The target is an N-acetyltransferase domain-containing protein from Microbacteriaceae: MTDQTGDSGQTGDSGPEPTGNTVDVRDNPGEQRFEAWFGGELAGIAFYQLQAGQLTFTHTEVQPGFEGHGIGGALANGALTAARASGAPVVPLCPFIADYIRKHPAFLDLVPGPVQKRLEL

The starting design is a 64-residue minibinder: QEFTDEDLLELMVNVFKNEYKREKKKYGKSEEIRKKMVKKFYESFKRFGFDEEIQEEATEKVFA

Co-folded model of the target and the binder:
Amino acid sequence: MTDQTGDSGQTGDSGPEPTGNTVDVRDNPGEQRFEAWFGGELAGIAFYQLQAGQLTFTHTEVQPGFEGHGIGGALANGALTAARASGAPVVPLCPFIADYIRKHPAFLDLVPGPVQKRLEL
Amino acid sequence: QEFTDEDLLELMVNVFKNEYKREKKKYGKSEEIRKKMVKKFYESFKRFGFDEEIQEEATEKVFA
């Protein structure tokens, strides 16, 4: 057994470039969720419902062990980008998605006016 | 098409009805699941600033 010098511990961050892992955000409409994949593993989930033409985000999870890798932000960005492409308005019942939109106002135009007002976006 | 506060209220009720219906179908009825869903629903309505009377009526529609 060669644990060759703790190599993994010293190579965690190699500067500003990606370390070879990126967050891949996918739509899974059969399960009504967006998925964030990191290193070939499912790292995060944003559940949604599509009702009355509105894409409603209901719950967001980052899987244990994937904190600190930007999973939630990448997931929100990917899901909202996909929502824009679909033309569906967004209702962020999920507080994580609502907070993300508040911090990234380029997505505000996806949210219906009454929803923006009530969430103080 | 014009999206109103009434549309939002109806949407939220229907979304949570669907969430609760799926939980009951998948796991059967349990008071623990009901209480968890009621809490989540209440917190959502509070964040959206709906009156307490509207919250109570909506809760009844979803969980009765």

The target site combines polar strand residues (Gln49, Gln51, Gln54, Thr56, Thr58) with hydrophobic ones (Val91, Leu93, Pro95, Pro112, Val115, Leu119) and the charged Arg118. The binder meets it with its first two helices and adjoining loops. Every structure, gain, loss and tie described here is computed rather than measured. Each trial makes substitutions in the incumbent, the best binder so far.

## Trial 1

Is Thr4→Leu/Phe50→Ile a predicted improvement or a regression in binding? A large regression. Binder loop residue Phe50 rests against target Arg118, which isoleucine only grazes, and position 4 loses its faint contact with target Pro114. A flat ring may suit arginine's planar end better than a branched chain does, though either substitution could be responsible.

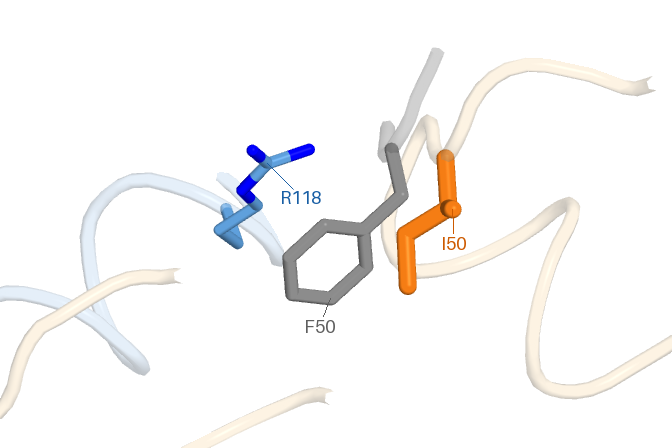
Phe50→Ile beside target Arg118, with the old side chain gray, the new one orange and the target blue. These views use one predicted model apiece and draw its polar contacts as dashes; the description keeps to bonds found in a majority of the models.

## Trial 2

Would Arg22→Lys/Ser44→Gly outcompete the incumbent for the target? Yes, it is predicted to. In binder helix 1, Lys22 brushes target Gln32, as arginine does, and also Tyr48 and Gln49. In helix 2, Gly44 gives up a slight touch on target Leu93, while binder Phe48 gains target Val91. Removing the serine side chain may let that helix settle differently, but the contacts offer no firm explanation. Both substitutions are carried forward.

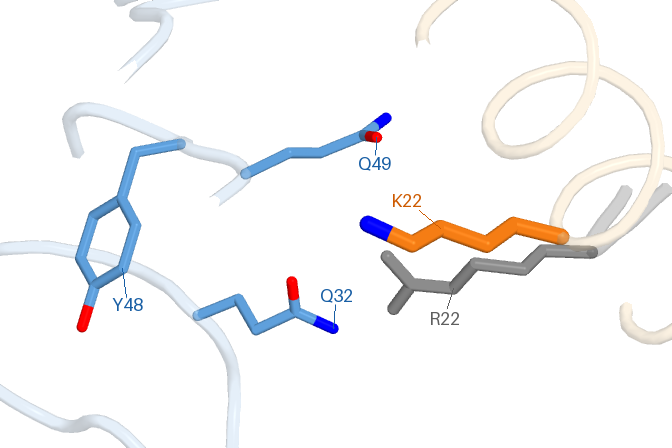
Arg22→Lys with target Gln32, Tyr48 and Gln49.

## Trial 3

Does Thr4→Ile/Arg47→Phe raise, lower or preserve predicted binding? It lowers it. Arg47, in binder helix 2, hydrogen-bonds to the backbone of target Leu93 and lies against Pro95. Phenylalanine spreads over target Leu93, Pro95, Ala98 and Leu119 but cannot form that bond, and binder Met12 loses its contact with Leu93. Position 4 still skims target Pro114. Which change costs more is unclear.

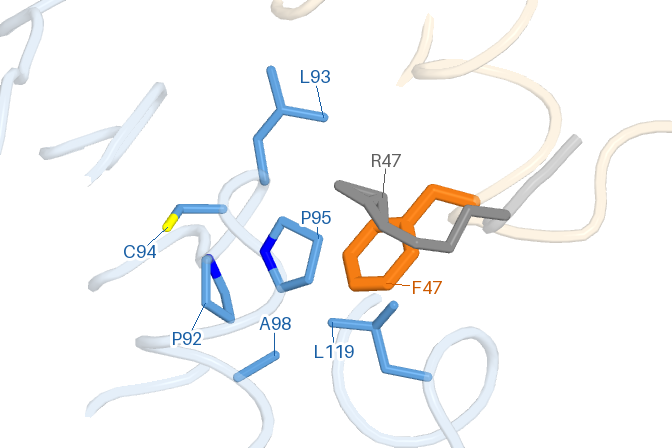
Arg47→Phe with target Leu93, Pro95, Ala98 and Leu119.

## Trial 4

Is Leu8→Ala/Phe48→Asn likely to hurt the interaction? Yes, severely, in the prediction. Binder Phe48, at the end of helix 2, nestles among target Val91, Leu93 and Leu119, whereas asparagine offers only a hydrogen bond to the Leu93 backbone. In helix 1, position 8 trades target Val115 for Leu93 as the binder shifts. Losing so much hydrophobic bulk probably unseats it.

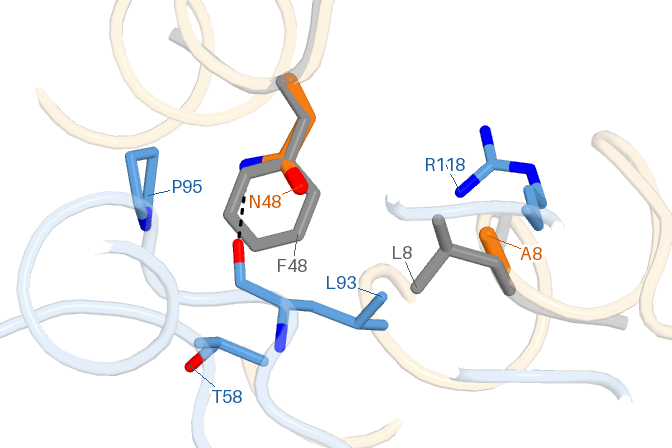
Leu8→Ala/Phe48→Asn, with the old binder laid onto the new pose, near target Thr58, Leu93, Pro95 and Arg118.

## Trial 5

For modelled binding, is Thr4→Ala/Phe48→Trp a step forward or back? A long step back. Binder Trp48 keeps target Leu93 and Leu119 and reaches Val115 and Arg118, but leaves Val91. Binder Phe3, Leu8 and Leu11 all lose some packing, and Ala4 makes no lasting contact. The larger ring may crowd its neighbors out of place.

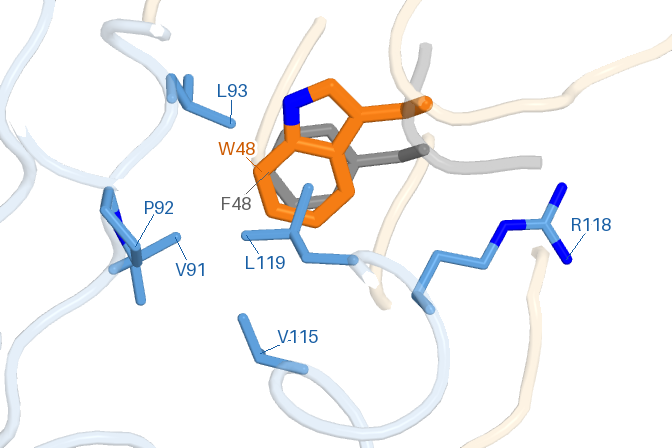
Phe48→Trp among target Val91, Leu93, Val115, Arg118 and Leu119.

## Trial 6

Would Val15→Ser/Phe48→Ala beat the incumbent to the target? No, it is expected to lose badly. Val15, in binder helix 1, sits against target Gln49 and Thr56, and serine exchanges that packing for a hydrogen bond to Gln51. Binder Ala48 retains the backbone bond to target Arg118 but none of the ring's packing. The polar contacts seem unable to replace the lost nonpolar surface.

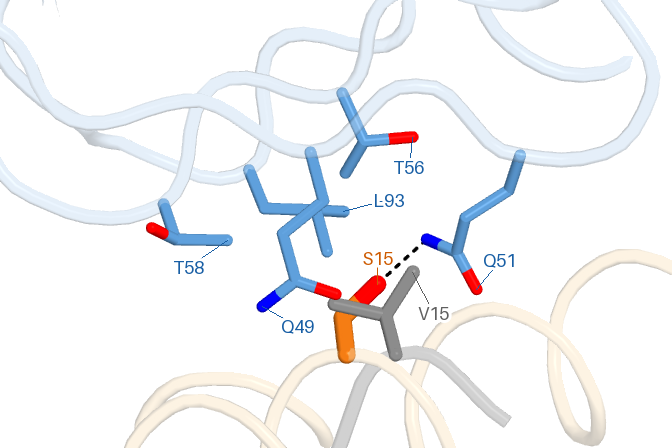
Val15→Ser with target Gln49, Gln51 and Thr56.

## Trial 7

Does Asp5→Glu/Val15→Phe strengthen, weaken or maintain computed binding? It weakens it greatly. In binder helix 1, Glu5 preserves aspartate's salt bridge to target Arg118. Binder Phe15, however, leaves target Gln49 and Thr56 for Thr58 and Leu93, losing its backbone bond to Gln49. Binder Leu11 also comes off target Gln51, Gln54 and Val91, suggesting that the ring is too bulky here.

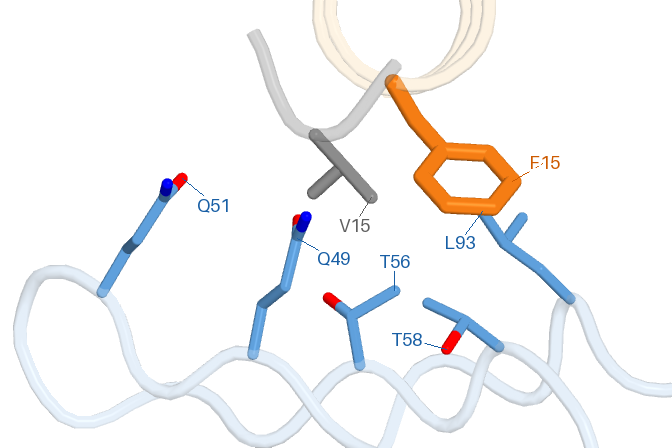
Val15→Phe with target Gln49, Thr56, Thr58 and Leu93.

## Trial 8

Should we expect Leu8→Trp/Phe48→Val to harm the interaction? Yes, the predicted harm is large. Binder Val48 loses target Val91, Leu93 and Leu119, while binder Trp8 extends beyond target Val115 to cover those same residues. Binder Leu11 meanwhile loses target Gln51 and Gln54. Covering the patch from another helix apparently does not reproduce the original fit.

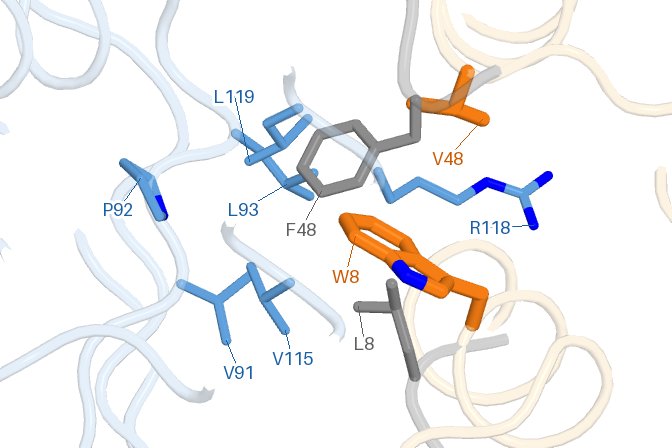
Leu8→Trp/Phe48→Val with target Val91, Leu93, Val115 and Leu119.

## Trial 9

Is Glu19→Ser/Lys22→Arg an improvement or a regression? Neither, as predicted binding is on par. In binder helix 1, Ser19 keeps glutamate's hydrogen bond to target Gln49 but not its contact with Thr58. The restored binder Arg22 only skims target Glu31 and Gln32. Both positions look tolerant, and the incumbent stays.

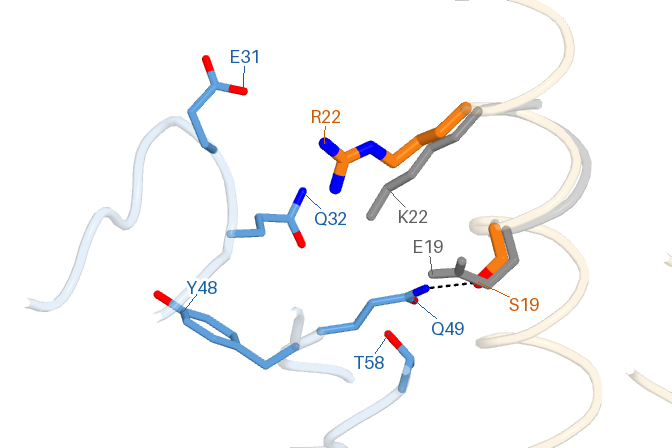
Glu19→Ser/Lys22→Arg with target Glu31, Gln32, Gln49 and Thr58.

## Trial 10

Would Arg47→Lys/Phe50→Leu win against the incumbent? No, it is predicted to lose. Binder Lys47 still bonds to the backbone of target Leu93 but lets go of Pro95, and binder Leu50 hardly reaches target Arg118. This echoes isoleucine in trial 1 and hints that position 50 needs a ring, although neither trial isolates it.

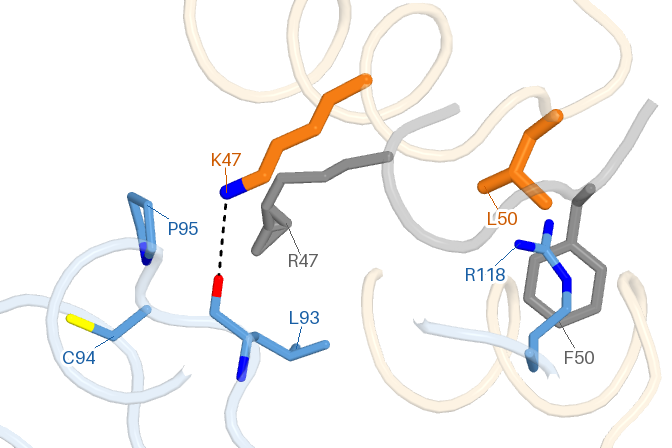
Arg47→Lys/Phe50→Leu with target Leu93, Pro95 and Arg118.

## Trial 11

Does Asn18→Ser/Gly49→Ser raise, lower or preserve modelled affinity? It preserves it, and the incumbent stays. In binder helix 1, Ser18 loses asparagine's hydrogen bond and packing with target Gln49. In the binder loop, Ser49 keeps the backbone bond to target Arg118 and adds a bond to that residue's backbone. The effects may cancel, or both may be small.

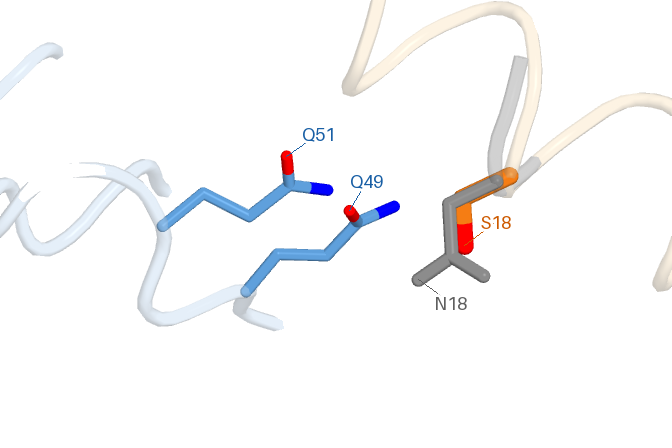
Asn18→Ser with target Gln49 and Gln51.

## Trial 12

Is Val15→Asn/Arg47→Met likely to damage binding? Yes, computed binding falls sharply. Binder Asn15 loses valine's backbone bond to target Gln49 and its contact with Thr56, and binder Glu19 also stops bonding to Gln49. Binder Met47 trades arginine's hydrogen bond for packing across target Leu93, Pro95 and Leu119. A polar amide may fit poorly in valine's place.

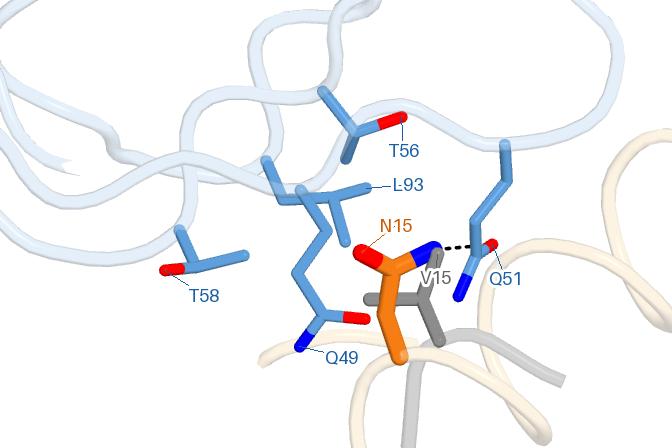
Val15→Asn with target Gln49, Thr56, Thr58 and Leu93.

## Trial 13

Is Phe3→Glu/Phe48→Leu a gain or a loss in predicted binding? A large loss. Phe3, in the binder's opening loop, lies against target Gln54, Pro112 and Pro114, while glutamate finds no stable partner. Binder Leu48 holds target Leu93 and Leu119 but misses Val91. Both substitutions remove aromatic packing, so both may contribute.

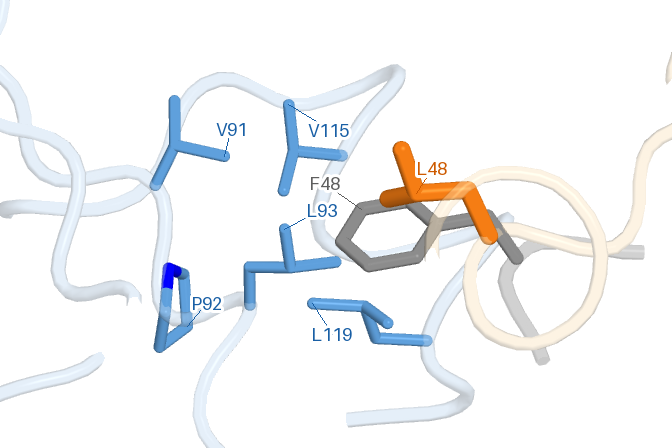
Phe48→Leu with target Val91, Leu93 and Leu119.

## Trial 14

Could Asp5→Tyr/Val15→Thr outcompete the incumbent? No, it is predicted to fall far behind. Binder Tyr5 leans on target Arg118 without the salt bridge. Binder Thr15, although close to valine in shape, leaves target Thr56 for Leu93 and bonds to Gln51. Binder Phe48 also loses target Val91 and its backbone bond to Arg118. The missing charge, the added polarity or both could be the cause.

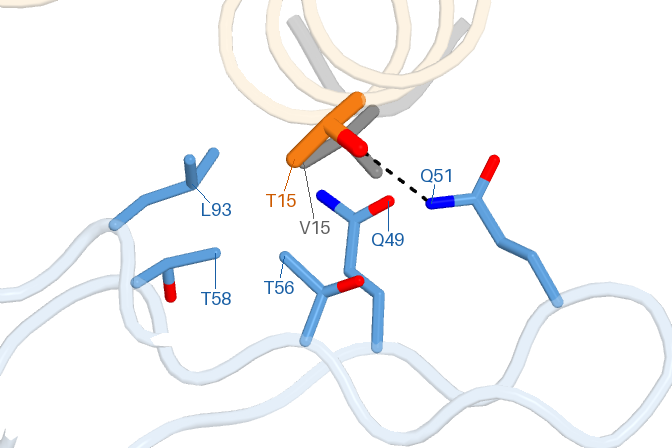
Val15→Thr with target Gln49, Gln51, Thr56 and Leu93.

## Trial 15

Does Leu8→Val/Asn18→Tyr increase, reduce or maintain expected binding? It maintains it, so the incumbent remains. Binder Val8 keeps target Val115 and adds Pro114. Binder Tyr18 still rests on target Gln49 but redirects its hydrogen bond to Gln32, while binder Glu19 loses its bond to Gln49. A smaller hydrophobic residue seems adequate at position 8.

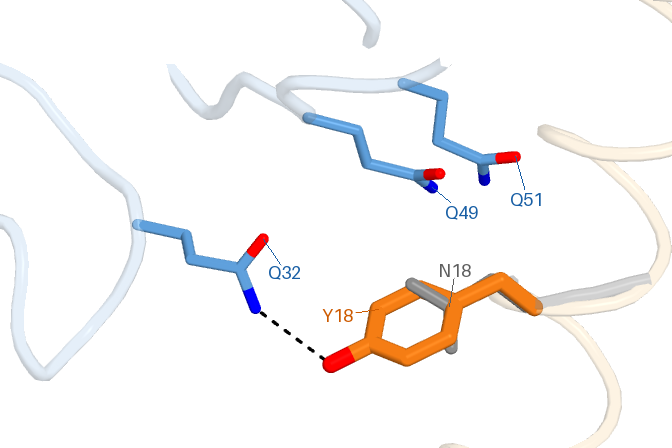
Asn18→Tyr with target Gln32, Gln49 and Gln51.

## Trial 16

Is Phe50→Tyr/Thr59→Arg likely to hurt the interaction? No, it is predicted to help. Binder Tyr50 keeps a ring against target Arg118, and position 59, in helix 3, has no stable target contact before or after. Binder Leu8 gains target Pro114, while binder Gly49 loses its backbone bond to Arg118. These contacts do not explain the gain or assign the credit. Both substitutions are carried forward.

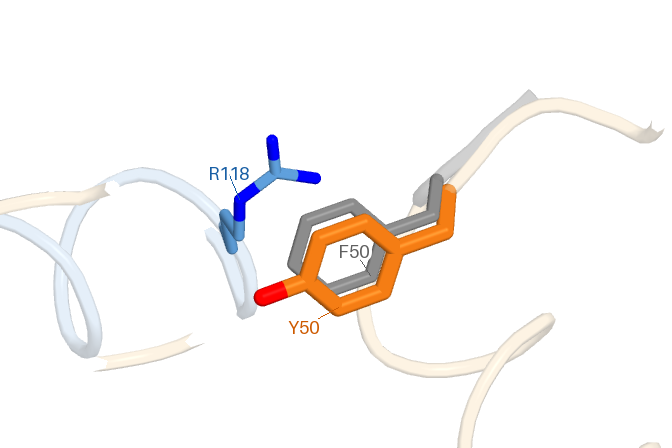
Phe50→Tyr beside target Arg118.

## Trial 17

Is Glu19→Leu/Arg47→Met better or worse for modelled binding? Neither, as it matches the incumbent, which stays. Binder Leu19 keeps target Thr58 but cannot bond to Gln49. Binder Met47 again replaces the hydrogen bond to target Leu93 with packing on Leu93, Pro95 and Leu119. Its acceptance here suggests that Val15→Asn is the main liability in trial 12.

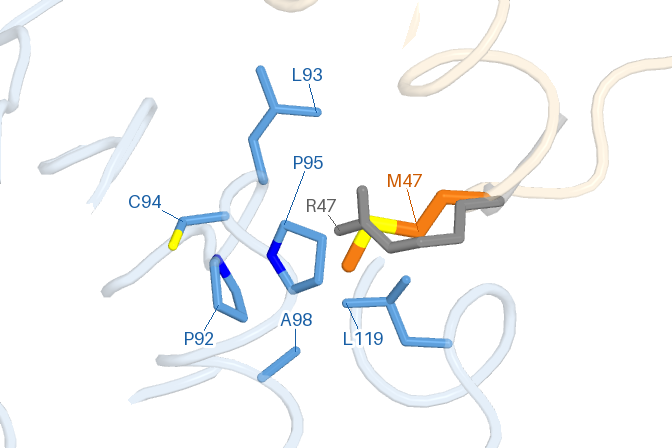
Arg47→Met with target Leu93, Pro95 and Leu119.

## What the target wants

The best design comes from trial 16, carries Arg22→Lys/Ser44→Gly/Phe50→Tyr/Thr59→Arg, and is predicted to bind far better than the start, with a confidently modelled interface: QEFTDEDLLELMVNVFKNEYKKEKKKYGKSEEIRKKMVKKFYEGFKRFGYDEEIQEEAREKVFA

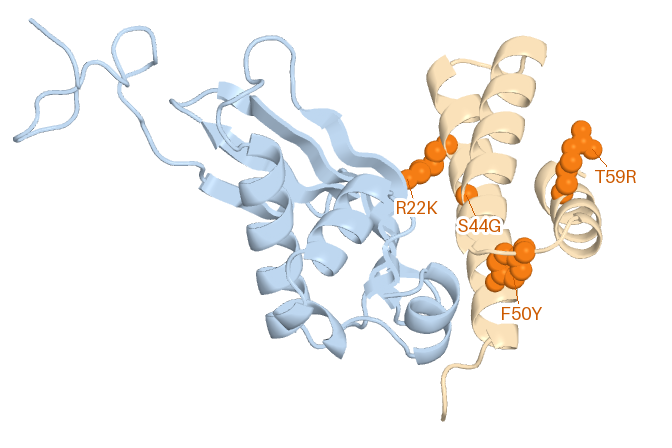
The final complex, with the target pale blue, the binder pale orange and side chains that differ from the start as orange spheres.

The predictions favor a closely fitted hydrophobic center: binder Phe48 on target Val91, Leu93 and Leu119, and binder Val15 on target Gln49 and Thr56. Every variant replacing either fares far worse, though always alongside another substitution. Binder Phe3, Leu8, Leu11, Met12 and Phe16 extend this surface, with valine tolerated at position 8.

Around target Arg118, the predictions favor an acidic residue at binder position 5 and an aromatic ring at 50. Binder position 47 accepts arginine or methionine, while variants carrying lysine or phenylalanine do worse. Positions 18, 19, 22 and 49 appear more forgiving. The changes to avoid, on this computed evidence, are resizing binder Phe48, making position 15 polar or bulky, and swapping the ring at 50 for an aliphatic chain.